# A nanobody on a sea bream immunoglobulin V-set domain

The surface at issue is a mostly greasy patch on one face of the target, with charge along one side. Strands supply aromatic and aliphatic side chains, and neighbouring loops add another aromatic residue, a lysine and a glutamate. The target is an immunoglobulin V-set domain-containing protein from the gilthead sea bream, *Sparus aurata*, and the binder is a nanobody, a single antibody domain. Both chains are numbered sequentially from the first residue shown, so the binder numbers do not follow an antibody scheme.

Target sequence: LTALIHELFLPLGVGCEELSPDKNEESSLEDSTVTLSYTYSKQADSNDHFFWYQQYPGKPPEFLLYISGLNVTRPAESLKSDTKFSTKLSEEKRGVILQISSAAVTDSVVYYCAVSDFNSHDTENQIR

Starting binder sequence: QVQLQESGGGLVQPGGSLRLSCAASGSTFRGNGVGWYRQAPGKQREPVAISLEEDNTAYAEPVKGRFTISRDNAQNKVYLQMNSLKPEDTAVYYCWLLNFRSASDSWGQGTQVTVSS

A model of the two together, with the target as the first chain:
């Protein structure tokens, strides 16, 4: 039985806004709550939209959770009855947080947070 | 390609009502985020109403209690019911679709709403 878990996540951004991961990796014991966080370059507002993804090796990233700058959340359809993942904005809305409860070895995969400001009228409203 | 088309805009007197509609092709509103944004002359586009699910909606403060967003997933349409309209609601209103899986969005062409006596 192994107790070491690592998660790695990469920031994504659109326009002039940046997300910076507070840590590139996180270790935790099984059955504990793991907190992953990003720092946003500004205070989130109604134009900011944040997305959490999970990616298993050799697989494309899968959508987990959405949260807006107004602190309204929406989980992926497959997770609607699942309490394992939750997301919130930090105090003062300068950070975006993912919590993984009851951590298991199978949770030791890559997690991404992306942000987009869809305020632009342009046809190139892209998120990587 | 996703295409969104708004309709229902126009000129209305203060205190009046309008109902905006948005139809989509190339994608569905079911399973995706939808919303309405507006842009007044000389201002940045701002969110008005967002629906993340049928029962998960958020409204900008100036429109709470007056505007209602709704979906018809079977007909692939979204609506914005606008009541008690004020001159400050004058703007181009844009339909918006958000794909949660790709974190990408699509915008409609916009429909003008003018509230004036």
């Amino acid at each position: 039985l192994t107790a070491l878990i690592h998660e790695l996540f990469l920031p994504l951004g659109v326009g002039c806004e940046e997300l910076s991961p507070d840590k590139n990796e996180e270790s935790s014991l099984e059955d504990s709550t793991v907190t992953l966080s990003y720092t946003y370059s500004k205070q989130a507002d109604s134009n900011d939209h944040f997305f959490w993804y999970q990616q298993y090796p050799g697989k494309p990233p899968e959508f987990l959770l959405y949260i807006s700058g107004l602190n309204v959340t929406r989980p992926a359809e497959s997770l609607k009855s699942d309490t394992k993942f939750s997301t919130k904005l930090s105090e003062e809305k300068r950070g975006v947080i993912l919590q993984i409860s009851s951590a298991a070895v199978t949770d030791s995969v890559v997690y991404y947070c992306a942000v987009s400001d869809f305020n632009s009228h342009d046809t190139e409203n892209q998120i990587r | 390609q996703v295409q969104l088309q708004e309709s229902g805009g126009g000129l209305v007197q203060p205190g009046g009502s309008l109902r905006l509609s948005c139809a989509a092709s190339g994608s569905t509103f079911r399973g995706n985020g939808v919303g309405w944004y507006r842009q007044a002359p000389g201002k940045q586009r701002e969110p008005v109403a967002i629906s993340l699910e049928e029962d998960n909606t958020a409204y900008a403060e100036p429109v709470k209690g007056r505007f209602t967003i709704s979906r018809d997933n079977a007909q692939n349409k979204v609506y914005l019911q606008m009541n008690s309209l004020k001159p400050e609601d004058t703007a181009v209103y844009y339909c918006w679709l958000l794909n949660f899986r790709s974190a990408s969005d699509s915008w409609g062409q916009g429909t003008q709403v003018t509230v004036s006596s």

Every structure and every outcome below is computed by a structure prediction model; none has been tested in the laboratory.

In the starting model, the binder's third loop, CDR3, covers the centre of the patch. Its Leu98 and Phe100 lie among target residues Phe51, Phe63, Tyr66 and Phe118, while Trp96 sits against His49 and Phe118. The second loop, CDR2, runs along the target strand that holds Val72, Thr73 and Arg74. There Leu52 rests on Tyr66, Val72 and Arg74, Asn56 hydrogen-bonds to the backbone of Thr73, and Glu53 pairs with Lys80 despite having target Glu77 close by. Each mutant below is compared with the template, meaning the best design so far.

## Arginine in place of Ala58

Ala58 lies in CDR2, at the edge of the interface, where its small side chain just grazes target Val72. The change puts a long, positively charged side chain there.

Now, when it comes to arginine in place of Ala58, predicted binding to the target stays about where it was, and the template is kept. Arg58 does settle against Val72, and binder Ala103 gains contact with Tyr53, but the backbone hydrogen bond from binder Arg45 to target Asn119 disappears. Perhaps the gains and the loss offset each other; the contacts alone do not settle it.

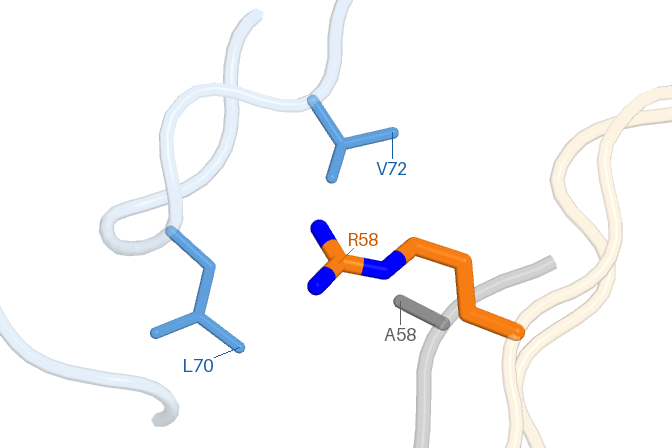
Close-up of arginine in place of Ala58, with the old side chain in gray, the new one in orange and target residues Leu70 and Val72 in blue. The close-ups each come from a single predicted structure, whose polar contacts are dashed; the text follows the consensus of the predictions, so the two can differ.

## Serine in place of Asp105

Asp105 is near the end of CDR3, with its side chain against the ring of target Phe118. Serine is smaller and carries no charge.

When introduced into this binder, serine in place of Asp105 is predicted to improve binding to the target, and the mutant becomes the new template. Ser105 still touches Phe118, and the Arg45 hydrogen bond to Asn119 is lost along the way, so the gain does not come from extra contacts. A plausible reason is that a charged group is poorly matched to an aromatic ring, and serine removes that charge.

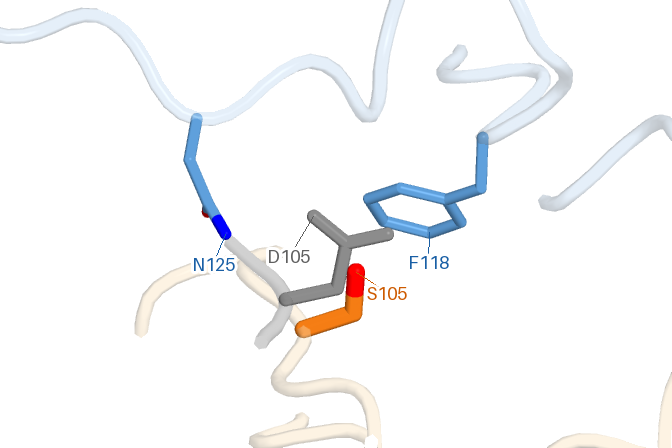
Close-up of serine in place of Asp105, beside target residues Phe118 and Asn125.

## Valine in place of Ala103

Ala103, also in CDR3, rests its methyl group on target Phe51. Valine keeps the greasy character but adds bulk.

With valine in place of Ala103, the binder may well bind the target much less avidly, so the template stands. Oddly, the mutant shows more contacts here: Val103 reaches Phe51, Tyr53 and Ile127, and Gly31 in CDR1 gains a backbone hydrogen bond to Arg74. The extra bulk may be poorly accommodated, a cost that a list of contacts would not reveal.

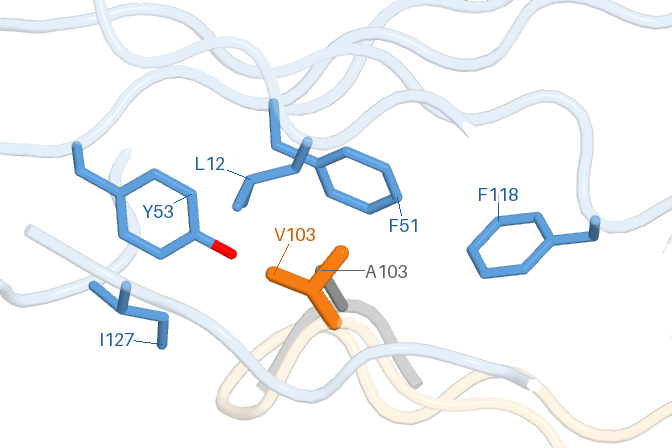
Close-up of valine in place of Ala103, among target residues Leu12, Phe51, Tyr53, Phe118 and Ile127.

## Methionine in place of Phe100, with lysine in place of Arg101

Phe100 sits deep in the CDR3 contact, its ring against target Phe63, Tyr66 and Arg74. Its neighbour Arg101 only brushes Tyr53 and Phe63. This mutant changes both, exchanging an aromatic ring for a flexible chain and one positive charge for another.

In silico, the double mutant's affinity declines sharply relative to the template, which is retained. The model does not place the mutant with confidence, so its new contacts cannot be read. Loss of the ring is a reasonable suspect, since lysine preserves the charge at 101, but the two changes are not separated here.

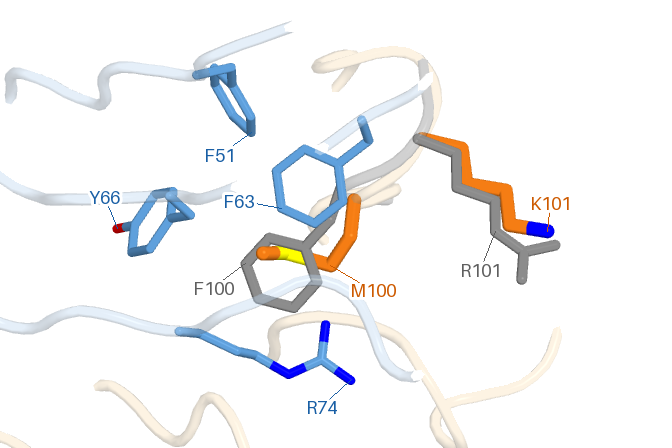
Close-up of methionine in place of Phe100 and lysine in place of Arg101, near target residues Phe51, Phe63, Tyr66 and Arg74.

## Phenylalanine in place of Leu98

Leu98, in CDR3, is enclosed by three target rings: Phe51, Tyr66 and Phe118. Phenylalanine is equally greasy, but larger and flat.

This change renders the binder far less potent at binding the target, according to the prediction, and the template remains. The model settles on no reliable placement for the mutant, so there is no new contact to interpret. The likeliest explanation is size: a site that holds leucine may not have room for a full ring.

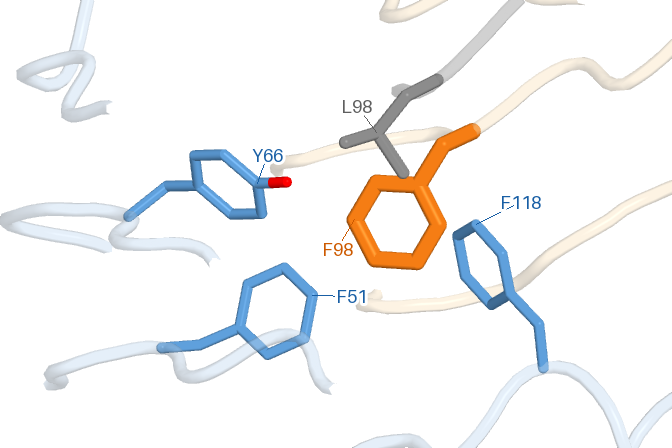
Close-up of phenylalanine in place of Leu98, surrounded by target residues Phe51, Tyr66 and Phe118.

## Phenylalanine in place of Leu52

Leu52 is the main greasy anchor of CDR2. In the template its side chain lies against target Tyr66, Val72, Thr73 and Arg74, and its backbone hydrogen-bonds to Arg74.

Now, when it comes to phenylalanine in place of Leu52, predicted binding to the target gets much worse, and the change is not carried forward. Phe52 keeps Tyr66 and Val72 but loses Thr73 and Arg74, including the backbone hydrogen bond, and Leu98 lets go of Phe118. The larger ring probably disturbs how this stretch of CDR2 lies along the target strand.

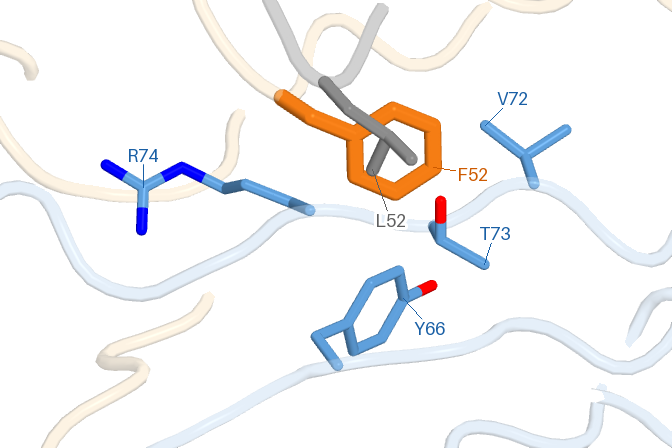
Close-up of phenylalanine in place of Leu52, along target residues Tyr66, Val72, Thr73 and Arg74.

## Serine in place of Ala103

Back at Ala103, which sits on Phe51, this mutant leaves the size nearly unchanged and adds a polar hydroxyl.

When introduced into this binder, serine in place of Ala103 is predicted to impair binding to the target, though less severely than valine does, and the template holds. Ser103 still rests on Phe51. With the contact intact, polarity is the probable culprit: a hydroxyl gains little beside a greasy ring.

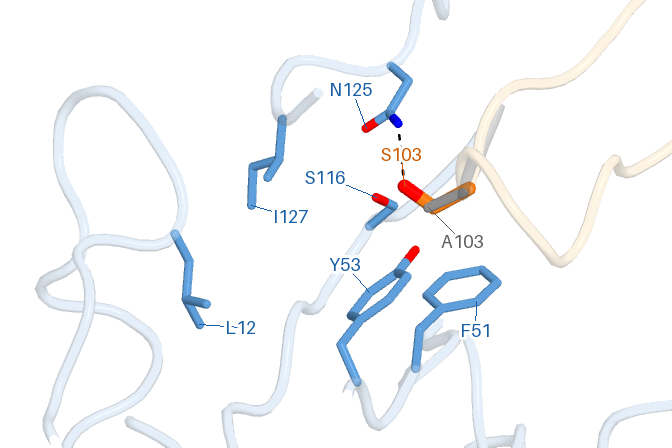
Close-up of serine in place of Ala103, among target residues Leu12, Phe51, Tyr53, Ser116, Asn125 and Ile127.

## Tyrosine in place of Ala103

The same alanine now gives way to tyrosine, a far larger aromatic side chain, at the point where the methyl group meets Phe51.

With tyrosine in place of Ala103, the binder may well bind the target much less avidly, and the template is unchanged. The mutant's pose is too uncertain to say what Tyr103 touches. The result is in keeping with the valine mutant, and again suggests that there is little spare room at this position.

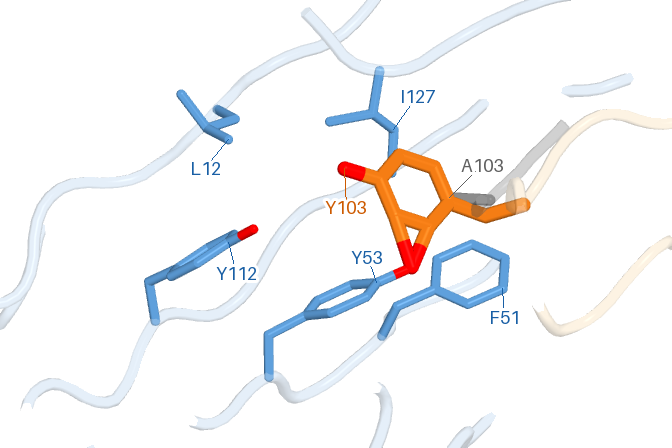
Close-up of tyrosine in place of Ala103, near target residues Leu12, Phe51, Tyr53, Tyr112 and Ile127.

## Histidine in place of Asn56

Asn56, in CDR2, uses its side chain to hydrogen-bond to the backbone of target Thr73. Histidine is also polar, but it is bulkier and has a ring.

In silico, the histidine mutant's affinity declines markedly relative to the template, which is kept. No trustworthy pose emerges, so whether His56 reaches Thr73 is unknown. Histidine may be too large to take over asparagine's role, though the model offers no direct view of that.

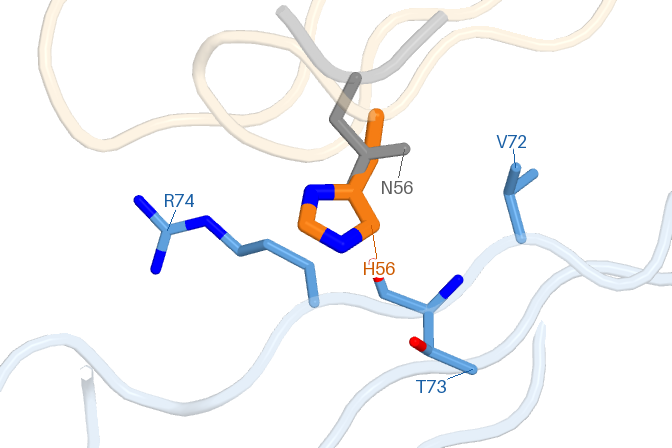
Close-up of histidine in place of Asn56, with the mutant laid onto the earlier design's pose, beside target residues Val72, Thr73 and Arg74.

## Valine in place of Phe100, with tryptophan in place of Ser104

This mutant changes two CDR3 positions. Phe100 holds its ring against target Phe63, Tyr66 and Arg74, while Ser104 only skims Phe118. One site loses its ring and the other gains a large one.

The pair renders the binder far less potent at binding the target, by prediction, and the template stays. Neither new side chain is placed reliably. Valine cannot replace the aromatic surface of Phe100, which may account for part of the loss, but tryptophan could be equally to blame.

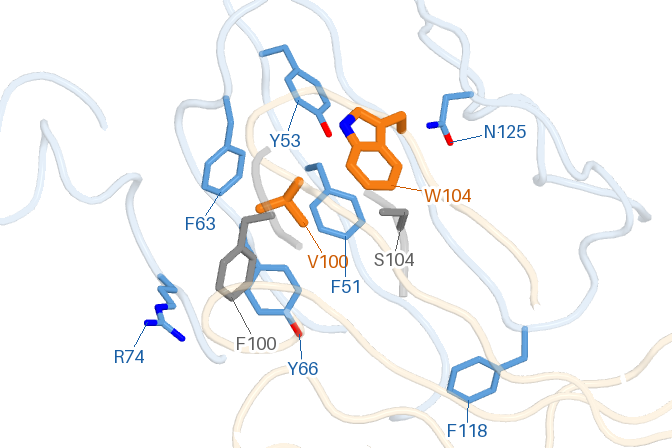
Close-up of valine in place of Phe100 and tryptophan in place of Ser104, near target residues Phe51, Tyr53, Phe63, Tyr66, Arg74, Phe118 and Asn125.

## Glutamate in place of Ser102

Ser102 is a CDR3 residue at the margin of the contact, no more than grazing target Tyr53. Glutamate is longer and negatively charged.

Now, when it comes to glutamate in place of Ser102, predicted binding to the target stays about where it was, and the template is not replaced. Glu102 grazes Tyr53 just as serine did. A side chain with so little contact before and after probably has little influence.

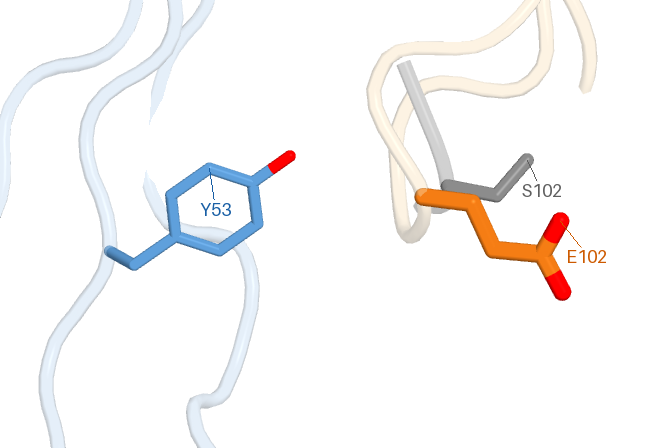
Close-up of glutamate in place of Ser102, beside target residue Tyr53.

## Aspartate in place of Asn56, with valine in place of Thr57

Both changes fall in CDR2. Asn56 makes the side-chain hydrogen bond to the Thr73 backbone, while Thr57 has no lasting contact with the target.

When introduced into this binder, the two changes together are predicted to impair binding to the target severely, and the template carries on. Asp56 merely skims Thr73, without the hydrogen bond, and Val57 still touches nothing for long. The missing hydrogen bond is a likely contributor, although the effect of valine at 57 is not isolated.

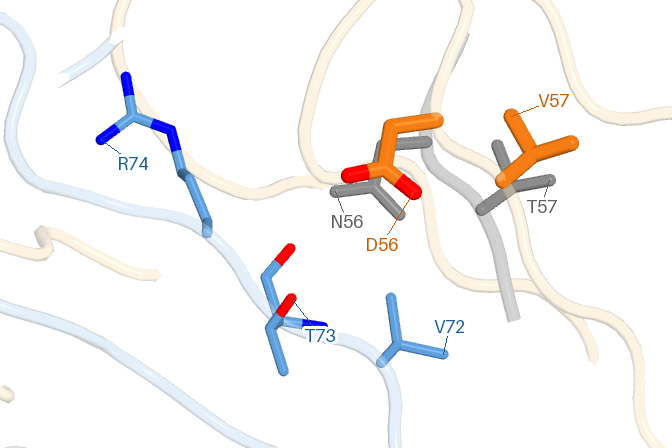
Close-up of aspartate in place of Asn56 and valine in place of Thr57, along target residues Val72, Thr73 and Arg74.

## Aspartate in place of Glu53

Glu53, in CDR2, faces the charged side of the patch. In the template it forms salt bridges with target Arg74 and Lys80, but it also lies close to Glu77, which has the same charge. Aspartate keeps the negative charge on a shorter side chain.

With aspartate in place of Glu53, the binder may well bind the target more avidly, and this mutant becomes the new template. Asp53 keeps both salt bridges, while the close approach to Glu77 is no longer seen. Gly31 gains a backbone hydrogen bond to Arg74 and Phe100 now reaches Phe51, although Asn56 gives up its hydrogen bond to Thr73. The shorter acid may simply suit the two positive partners better.

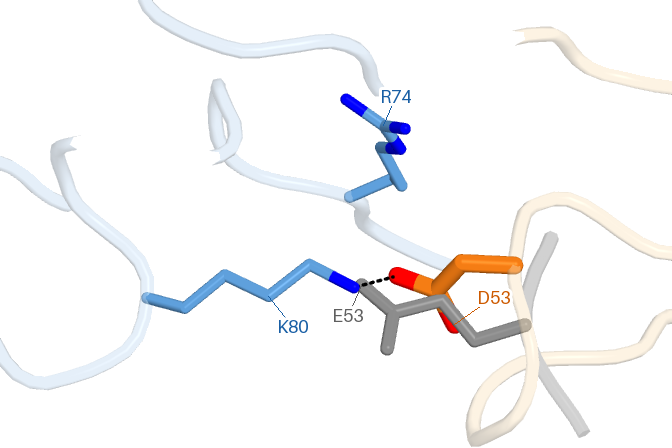
Close-up of aspartate in place of Glu53, facing target residues Arg74 and Lys80.

## Aspartate in place of Ser104

Ser104, in CDR3, lightly touches target Phe118. Aspartate brings in a negative charge.

In silico, the aspartate mutant's affinity declines relative to the template, which is retained. Asp104 has no stable contact with the target, and two contacts elsewhere vanish: Ala58 with Val72, and Phe100 with Phe51. The new charge finds no positive partner, which may be why it brings no benefit.

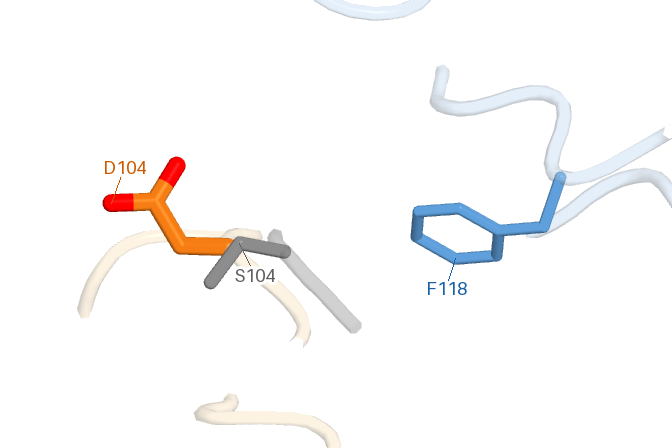
Close-up of aspartate in place of Ser104, near target residue Phe118.

## Methionine in place of Phe100

Here methionine replaces Phe100 alone. In the present template, the phenylalanine ring touches Phe51, Phe63, Tyr66 and Arg74, and its backbone hydrogen-bonds to Tyr53.

This change renders the binder far less potent at binding the target, again by prediction, and the template stands. The mutant has no dependable pose. Still, the single change shows that methionine at 100 is enough to bring a large predicted loss without any help from position 101. The missing aromatic ring is the natural explanation.

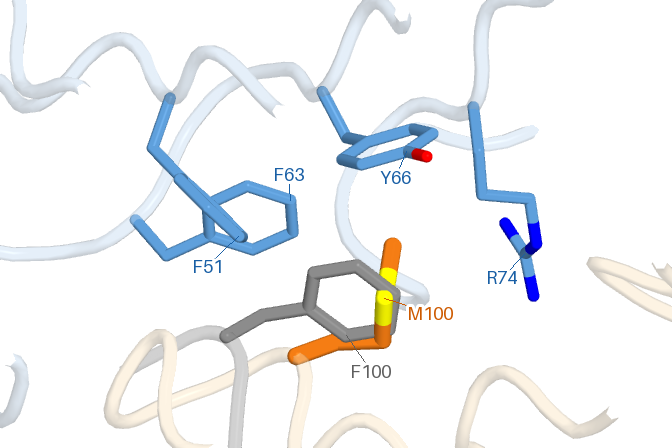
Close-up of methionine in place of Phe100, near target residues Phe51, Phe63, Tyr66 and Arg74.

## Glycine in place of Leu52, with proline in place of Ser105

Leu52 rests on Tyr66, Val72 and Arg74 and hydrogen-bonds to Arg74 through its backbone. Ser105 lies against Phe118. This mutant strips the side chain from the first and puts a rigid, greasy residue at the second.

Now, when it comes to this pair, predicted binding to the target gets worse, and the template is kept. Gly52 retains only the backbone hydrogen bond, while Pro105 still touches Phe118. New contacts appear, among them a hydrogen bond from Tyr37 to Asn47 and the return of the one from Asn56 to Thr73, yet they do not rescue the prediction. Loss of leucine's greasy surface probably matters, though proline may share the blame.

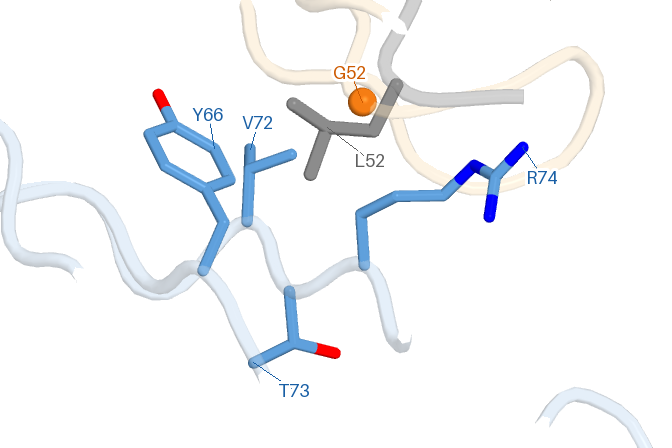
Close-up of glycine in place of Leu52, along target residues Tyr66, Val72, Thr73 and Arg74.

## Valine in place of Asn56, with alanine in place of Leu98

In the current template Asn56 only brushes Thr73 and Arg74, whereas Leu98 remains tucked among Phe51, Tyr66 and Phe118. Valine removes the polar group at 56, and alanine removes most of the side chain at 98.

When introduced into this binder, the two changes are predicted to impair binding to the target severely, and neither is carried forward. The model gives no confident view of either new side chain. Trimming Leu98 would leave the three rings poorly covered, a probable source of loss, but the share due to position 56 remains open.

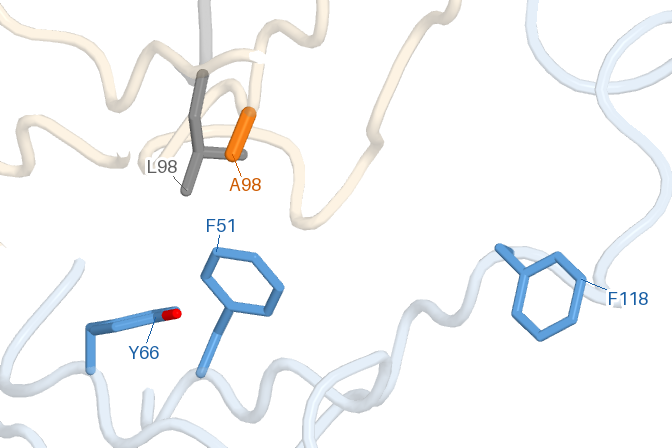
Close-up of alanine in place of Leu98, among target residues Phe51, Tyr66 and Phe118.

## Tyrosine in place of Phe100, with aspartate in place of Arg101

Phe100 still contacts Phe51, Phe63, Tyr66 and Arg74 and hydrogen-bonds to Tyr53 through its backbone, while Arg101 skims Tyr53 and Phe63. Tyrosine keeps the ring and adds a hydroxyl; aspartate reverses the charge next door.

With both changes, the binder may well bind the target more avidly, and the mutant replaces the template. Tyr100 reproduces every contact of Phe100, and Asp101 skims the same two residues as before. Asp53 again comes close to Glu77, which should not help. The contacts therefore do not explain the gain, nor do they show which change deserves the credit.

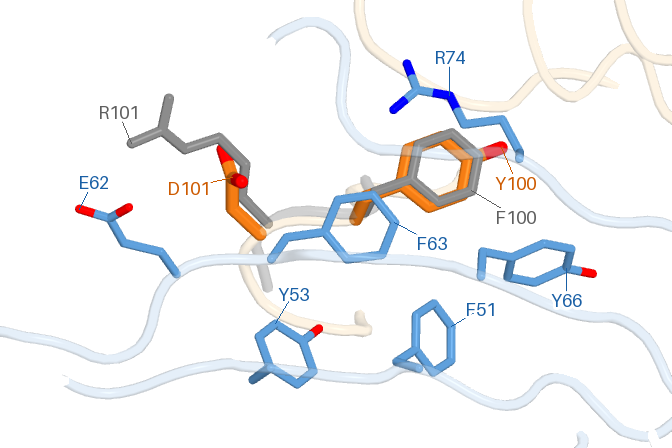
Close-up of tyrosine in place of Phe100 and aspartate in place of Arg101, near target residues Phe51, Tyr53, Glu62, Phe63, Tyr66 and Arg74.

## The final design

This last mutant is the best design overall. It differs from the start by aspartate at 53, tyrosine at 100, aspartate at 101 and serine at 105, and is predicted to bind far better than the starting binder. The model is confident in its interface.

Final binder sequence: QVQLQESGGGLVQPGGSLRLSCAASGSTFRGNGVGWYRQAPGKQREPVAISLDEDNTAYAEPVKGRFTISRDNAQNKVYLQMNSLKPEDTAVYYCWLLNYDSASSSWGQGTQVTVSS

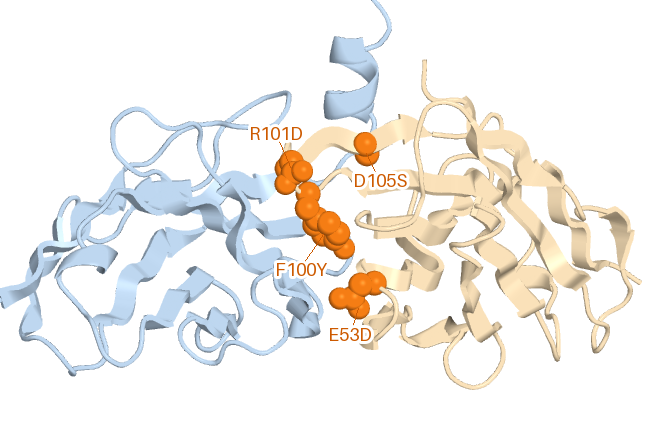
The whole final complex, with the target in pale blue, the binder in pale orange and the side chains that differ from the start shown as orange spheres.

## What this target wants from a binder

The predictions favor a greasy core in CDR3 with acids beside it in CDR2. Position 100 needs an aromatic ring to meet Phe51, Phe63, Tyr66 and Arg74: phenylalanine and tyrosine both serve, while methionine alone brings a large predicted loss. Position 98 favors leucine among Phe51, Tyr66 and Phe118. Phenylalanine is predicted to be far worse there, and alanine also fares badly, though only in company with another change. Position 103 wants something both small and nonpolar against Phe51, since valine, tyrosine and serine all lower predicted binding.

In CDR2, leucine at 52 suits Tyr66, Val72 and Arg74 better than phenylalanine does, and glycine looks unfavorable too, with the caveat that it was paired with proline at 105. An acid at 53 answers Arg74 and Lys80, and the shorter aspartate is predicted to beat glutamate. In the final model Glu54 and Asp55 also form salt bridges with Lys80, but Glu77 is close enough that more negative charge is not automatically better. Asparagine at 56 is best left alone: histidine is predicted to be much worse, as are aspartate and valine in paired changes. Its hydrogen bond to Thr73 cannot be the whole story, because the final design lacks it.

Near Phe118, an uncharged serine at 105 is favored over aspartate, and a new aspartate at 104 is predicted to hurt. Positions 58 and 102, at the edge, tolerate the single changes seen here but offer no clear predicted gain. The main things to avoid are extra bulk at 52, 98 and 103, loss of the ring at 100, and negative charge beside Phe118.